Student: How does a binder grip a small greasy patch ringed by both acidic and basic side chains? That is the problem on the anti-sigma factor antagonist from Xylanibacillus composti, and my starting binder is a nanobody.

Target: MKQVKFQVRTEETEQKITIVAEGELDLSTAPKLTEVIGQSVGRTDKLLEMDLGALQYIDSTGLGVMISMLKERDRLNAGVAISNIPPKIKRLFDITGVSRFLGGSRQ

Nanobody: QVQLVESGGGSVQAGGSLRLSCVASGDTSSIDSLGWFRQAPGKEREGVAALLTDLDFTYYADSVKGRFTVSLDNAKNTVYLQMNSLKPEDTALYYCAANTRLMLFEEMLESDTYWGQGTQVTVSA

Tutor: Every structure and binding effect here is a computational prediction, with no experimental measurement behind it. Numbering runs sequentially along each chain, without an antibody scheme.

The target offers Glu24, Tyr57, Ile58 and Asp59 on loops, and Ser60, Leu63, Lys88, Arg91, Leu92, Ile95 and Thr96 on helices. The nanobody's CDR2 loop lies against Ser60, Leu63, Ile95 and Thr96, while CDR3 stretches from Glu24 to Arg91. Each variant is built on the baseline, the best design so far, and compared with it.

Student: What does Arg101Lys/Leu102Phe do in CDR3?

Tutor: It is predicted to be strongly deleterious. In the baseline, Arg101 forms a salt bridge with the target's Glu24 and rests against Tyr57. Leu102 hydrogen-bonds to that tyrosine through its backbone and touches the target's Asp59 and Leu92. Lysine keeps the charge without arginine's flat guanidinium group, and phenylalanine adds bulk. Either could matter, but the variant has no reliable pose to inspect.

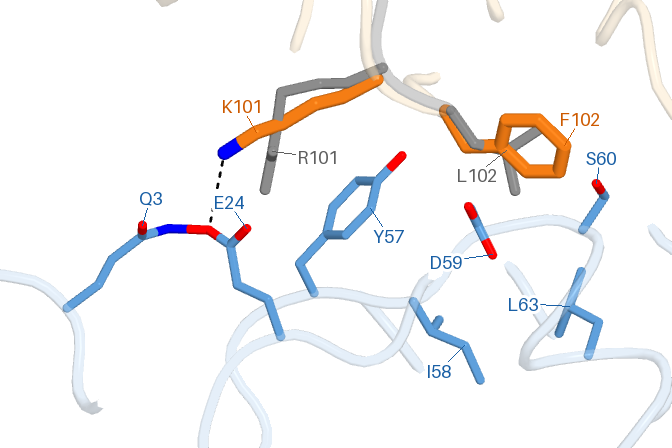
Arg101Lys/Leu102Phe near the target's Glu24, Tyr57 and Asp59, with old side chains gray, new ones orange and target residues blue. Dashes in these pictures mark polar contacts in a single prediction; the description keeps to bonds found in a majority of the models.

Student: And Leu55Met/Phe57Gln/Glu106Tyr?

Tutor: A large predicted loss, with no dependable placement. In CDR2, Leu55 covers the target's Ser60 and Leu63, and Phe57 covers Ile95 and Thr96. CDR3's Glu106 only grazes Arg91. A more flexible chain and a polar amide may fit those surfaces less well, though the three effects can't be separated.

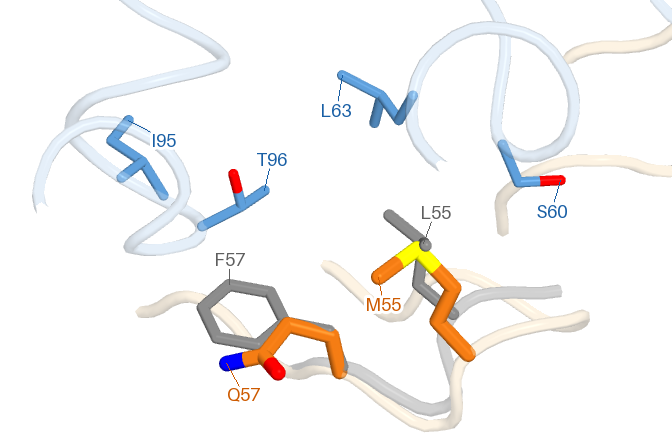
Leu55Met/Phe57Gln overlaid on the baseline pose, beside the target's Ser60, Leu63, Ile95 and Thr96.

Student: How about Leu55Val/Phe57Ile/Arg101Ile?

Tutor: The calculation strongly disfavors it, and the pose is uncertain. Both CDR2 positions stay hydrophobic but become smaller and branch nearer the backbone. Isoleucine at 101 also cannot pair with the target's Glu24. Greasiness alone evidently doesn't suffice.

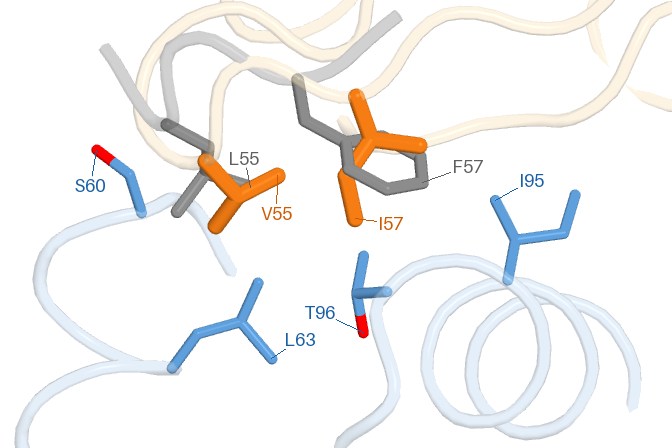
Leu55Val/Phe57Ile with the target's Ser60, Leu63, Ile95 and Thr96.

Student: What about Arg101Lys/Leu102Asn?

Tutor: That is predicted to destabilize the complex severely, again without a trustworthy pose. Asparagine is near leucine's size but polar, perhaps a poor neighbor for the target's Leu92. Both variants containing Lys101 also change position 102, so lysine's own effect is unknown.

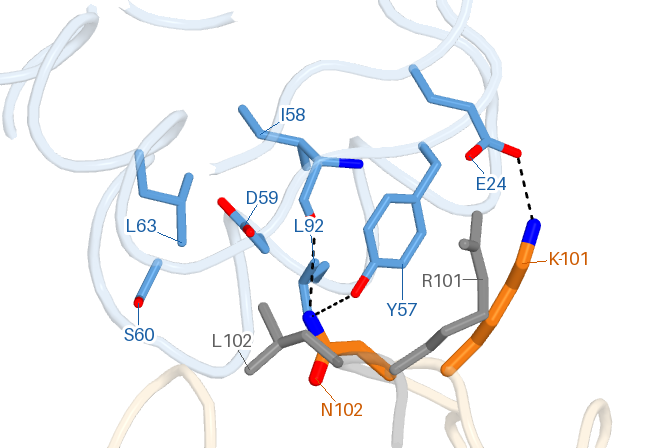
Arg101Lys/Leu102Asn near the target's Glu24, Tyr57, Asp59 and Leu92.

Student: And Phe57Ser/Leu104Phe/Glu107Ser?

Tutor: It is computed to be highly unfavorable, with no settled binding mode. Serine removes the ring lying on the target's Ile95 and Thr96. In CDR3, Leu104 fits against Arg91, Leu92 and Ile95, where phenylalanine might crowd, and Ser107 cannot make Glu107's salt bridge to Arg91. Any of these could contribute.

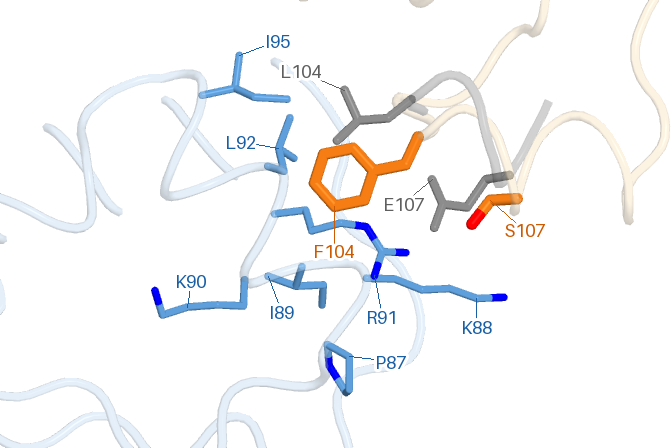
Leu104Phe/Glu107Ser beside the target's Lys88, Arg91, Leu92 and Ile95.

Student: What happens with Ser33Thr/Leu102Pro?

Tutor: The pair is predicted to be deleterious, and its pose is unreliable. Ser33, in CDR1, has no persistent target contact. Proline restricts the backbone and lacks an amide hydrogen, so it may disturb the stretch where Leu102 bonds to the target's Tyr57.

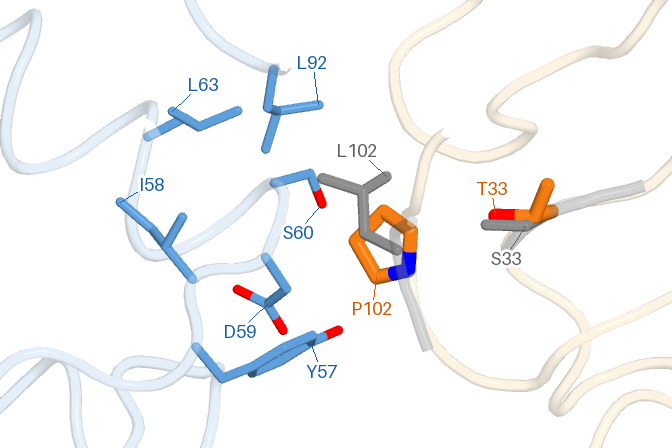
Ser33Thr/Leu102Pro overlaid on the baseline pose, near the target's Tyr57, Asp59 and Leu92.

Student: And Asp32Glu/Leu102Tyr/Leu104Ala?

Tutor: A predicted loss, with no clear docking position. CDR1's Asp32 sits near the target's Asp59, and glutamate preserves that like charge. Tyrosine enlarges position 102, while alanine strips away most of the side chain that meets Arg91, Leu92 and Ile95. The packing may suffer in both places.

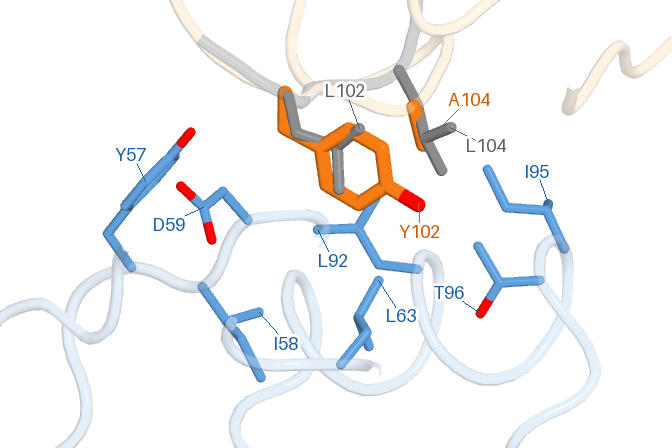
Leu102Tyr/Leu104Ala with the target's Tyr57, Asp59, Leu92 and Ile95.

Student: What does Thr58Pro do in CDR2?

Tutor: It is predicted to be neutral, so the starting design remains the baseline. Neither residue steadily touches the target. The nanobody's Leu55 loses contact with the target's Leu63, apparently at little cost.

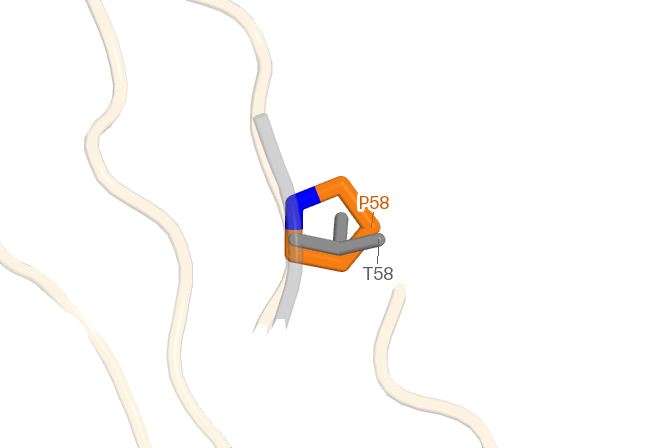
Thr58Pro, with no target residue close enough to be drawn.

Student: And Asp32His?

Tutor: The calculation finds essentially no change, and it isn't kept. Histidine removes the negative charge near the target's Asp59 but makes no lasting contact itself. That repulsion may be weak, perhaps screened by water.

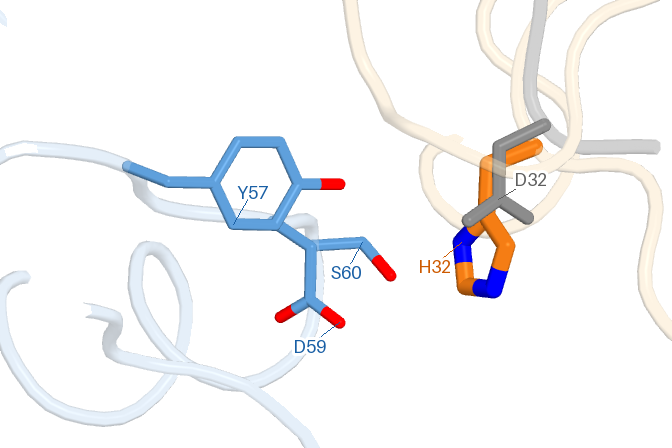
Asp32His near the target's Tyr57, Asp59 and Ser60.

Student: How does Leu102Asp fare?

Tutor: It is strongly disfavored by the calculation, and as a single mutation it isolates the position. No reliable pose emerges, but aspartate would put a negative charge beside the target's Asp59 and remove the nonpolar contact with Leu92. Repulsion and the cost of shedding water are plausible causes.

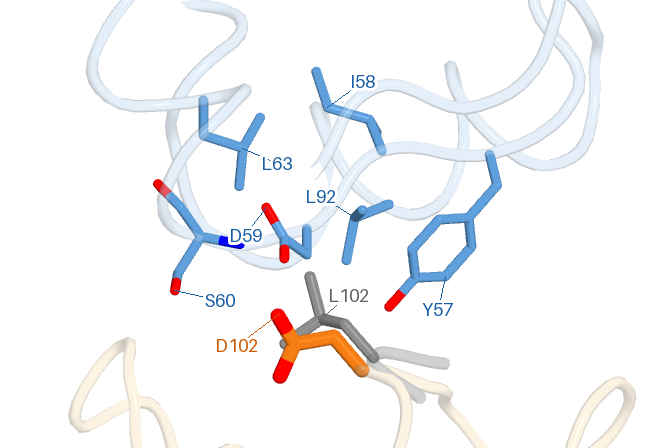
Leu102Asp overlaid on the baseline pose, beside the target's Tyr57, Asp59 and Leu92.

Student: What about Asp32Trp?

Tutor: It is computed to be unfavorable, with the placement in doubt. Like histidine, tryptophan removes the charge near the target's Asp59. Since histidine is tolerated, I suspect the larger ring system is hard to accommodate.

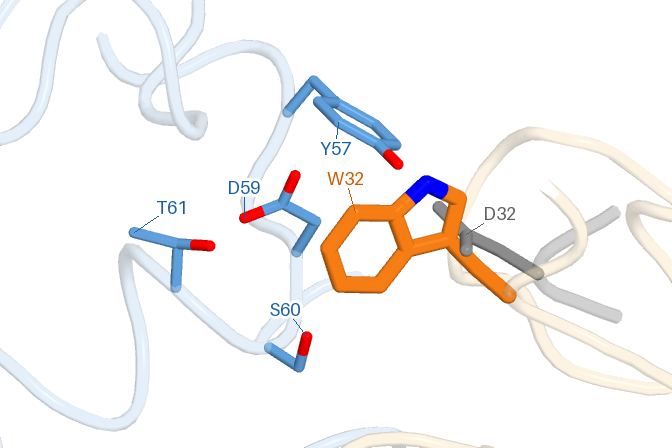
Asp32Trp near the target's Tyr57, Asp59, Ser60 and Thr61.

Student: And Phe57Ser/Asn99His?

Tutor: This pair is predicted to be beneficial and becomes the baseline. The nanobody's Ser57 keeps the contact with the target's Thr96 but gives up Ile95. Position 99, in CDR3, has no steady target contact before or after, and Glu107 switches its salt bridge from Arg91 to Lys88. These contacts don't clearly explain the gain, and neither mutation can claim it alone. The ring at 57 is dispensable here, although the same serine appears in an earlier disfavored variant.

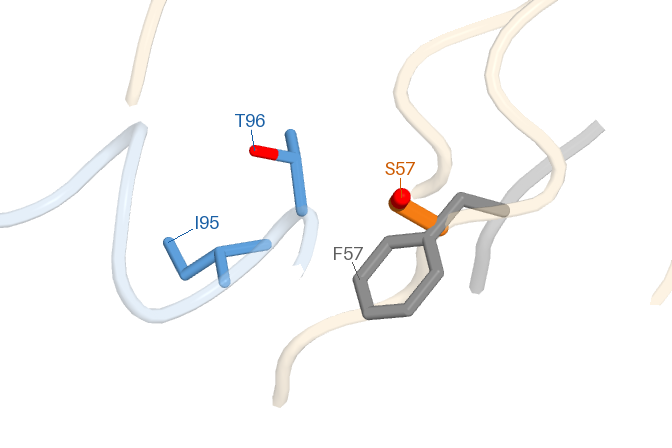
Phe57Ser beside the target's Ile95 and Thr96.

Student: On that baseline, what does Thr58Ala/Leu102Pro do?

Tutor: It brings a large predicted loss and no dependable pose. Thr58 only brushes the target's Ile95, whereas Leu102 supplies the backbone bond to Tyr57. Proline at 102 now appears in two disfavored variants with different partners, making it the likelier cause.

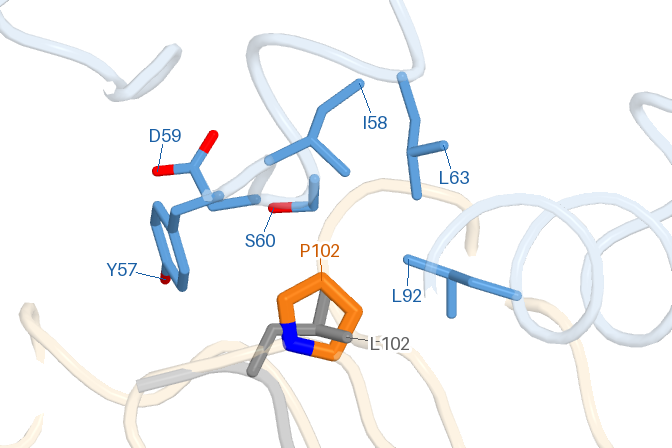
Leu102Pro near the target's Tyr57, Asp59 and Leu92.

Student: And Met103Leu, in CDR3?

Tutor: The calculation favors it, so it joins the baseline. Methionine has no consistent target contact, and leucine just reaches the target's Tyr57. So light a touch explains little; the side chain may also influence how the loop sits.

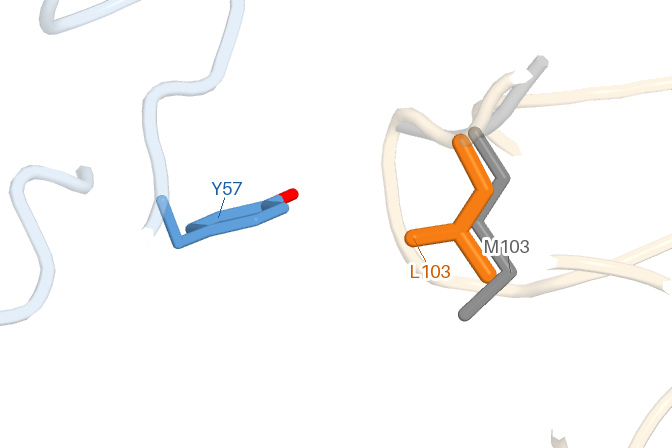
Met103Leu beside the target's Tyr57.

Student: What about Leu52Ser/Ser57Gly/Tyr59Lys?

Tutor: It is predicted to destabilize the complex greatly, leaving the pose unresolved. In CDR2, Leu52 skims the target's Leu92, Ile95 and Thr96, Ser57 meets Thr96, and Tyr59 lies on Ile95. Together the mutations remove nonpolar cover, loosen the backbone and bring a positive charge toward the helix carrying Arg91. Their shares can't be separated.

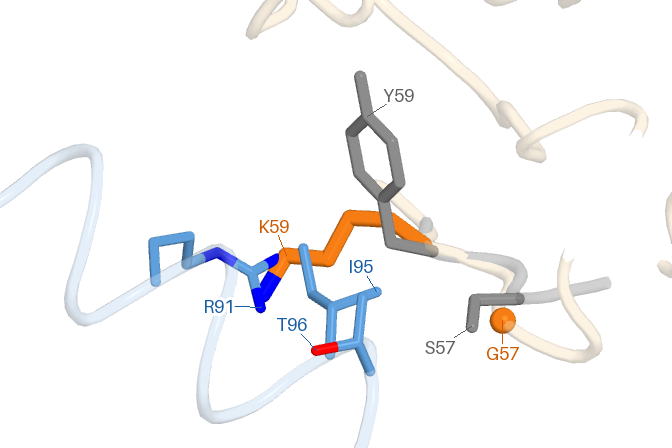
Ser57Gly/Tyr59Lys overlaid on the baseline pose, with the target's Arg91, Ile95 and Thr96.

Student: How does Asp32His behave on the current baseline?

Tutor: It is again predicted to be neutral and isn't carried forward. The like-charge pairing with the target's Asp59 disappears without a replacement contact. Elsewhere, the nanobody's Leu104 picks up Ile95 while its Ser57 lets go of Thr96.

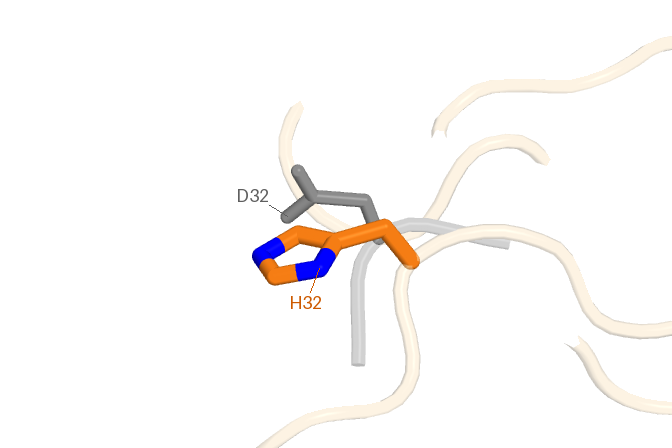
Asp32His, with no target residue within drawing range.

Student: And Ser33Thr/Thr58Pro/Leu103Gln?

Tutor: A predicted gain, and all three enter the baseline. Gln103 trades leucine's faint touch on the target's Tyr57 for a hydrogen bond to Lys88, whose ammonium group suits an amide oxygen. Thr33 makes no steady contact, and Pro58 grazes Ile95 as threonine does.

Leu104 now also leans on Lys88, and Asp32 is no longer close to the target's Asp59. Meanwhile Leu55 loses Leu63 and Leu102 loses Leu92. The new hydrogen bond is an attractive explanation, but no variant isolates it.

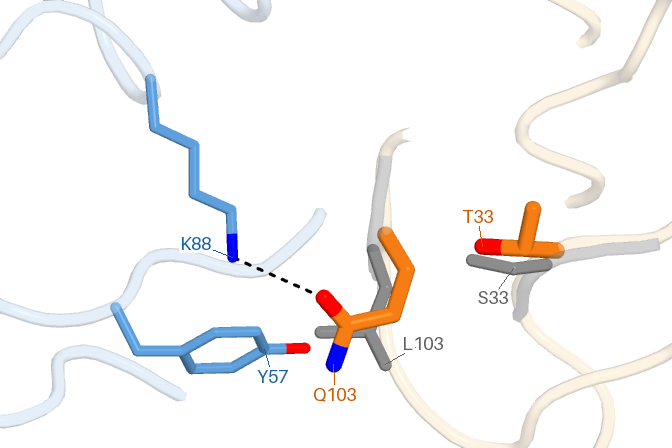
Ser33Thr/Leu103Gln with the target's Tyr57 and Lys88.

Student: What does Pro58Leu/Tyr59Asn do?

Tutor: It is computed to be very unfavorable. Leu58 brushes the target's Ile95 much as proline does. Asn59 still touches Ile95 and adds a hydrogen bond to Arg91, while Leu104 regains Leu92. Those contacts don't account for the loss. Perhaps a small amide covers Ile95 less well than an aromatic ring, or proline helps shape the loop.

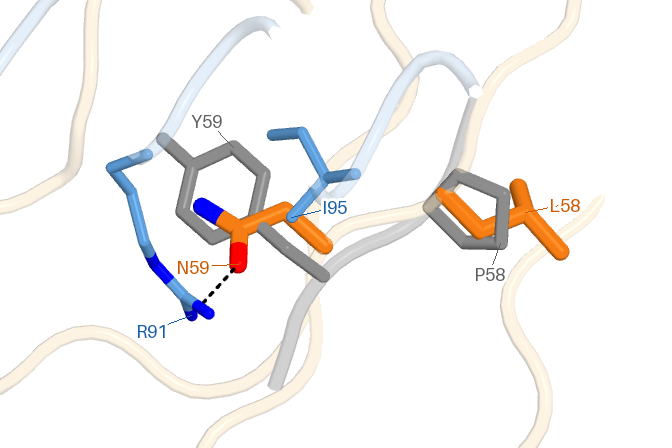
Pro58Leu/Tyr59Asn beside the target's Arg91 and Ile95.

Student: And Leu104Asp?

Tutor: This is predicted to be strongly deleterious. Aspartate keeps touching the target's Arg91 and even forms a salt bridge with it, but loses leucine's packing against Lys88. The Gln103 bond to Lys88 and the Ser57 contact with Thr96 also go, although Leu102 recovers Leu92. Lysine and arginine have long hydrocarbon stems, and covering them may be worth more here than pairing with a charged tip.

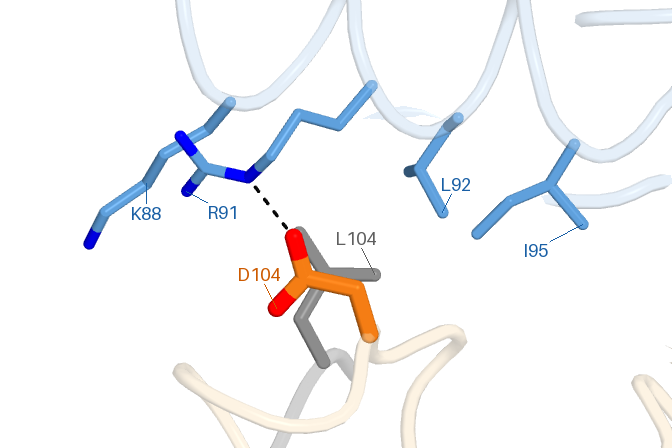
Leu104Asp among the target's Lys88, Arg91, Leu92 and Ile95.

Student: Which design is best overall?

Tutor: The one carrying Ser33Thr/Phe57Ser/Thr58Pro/Asn99His/Met103Gln. It is predicted to be a large gain over the start, and its modelled interface is moderately confident.

Final nanobody: QVQLVESGGGSVQAGGSLRLSCVASGDTSSIDTLGWFRQAPGKEREGVAALLTDLDSPYYADSVKGRFTVSLDNAKNTVYLQMNSLKPEDTALYYCAAHTRLQLFEEMLESDTYWGQGTQVTVSA

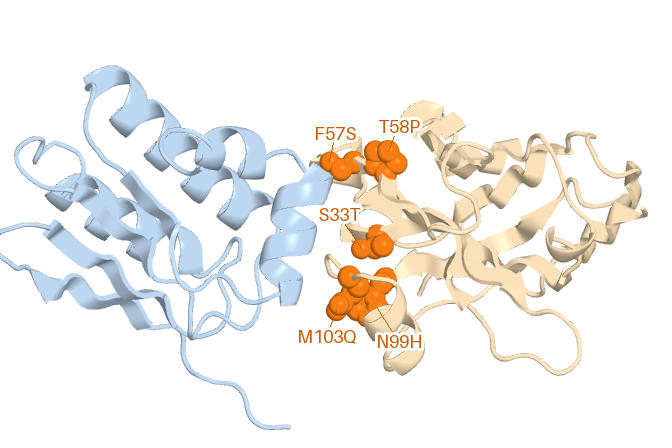
The final complex, with the target pale blue, the nanobody pale orange and side chains that differ from the start as orange spheres.

Student: So what does this target want from a binder?

Tutor: In CDR3, the predictions favor Arg101 pairing with the target's Glu24 and resting on Tyr57, Leu102 bonding to that tyrosine through its backbone, and Leu104 lying against Lys88 and Arg91. The evidence is most direct for the two leucines, since Arg101 never changes alone. Beside them, the best design meets the target's Lys88 with a polar Gln103 and with Glu107.

In CDR2, they favor keeping nonpolar cover, with Leu52 and Tyr59 on the target's Ile95 and Leu55 on Ser60 and Thr96. Asp54 hydrogen-bonds to Ser60, though no variant probes it. A small serine suffices at the nanobody's position 57, touching Ile95 and Thr96 in the final model.

The predictions argue against aspartate at 102 or 104 and tryptophan at 32. Less directly, they discourage proline, asparagine or aromatic rings at 102, and replacing Tyr59. Above all, they favor preserving the snug nonpolar contacts, even where giving one up would offer a new salt bridge or hydrogen bond.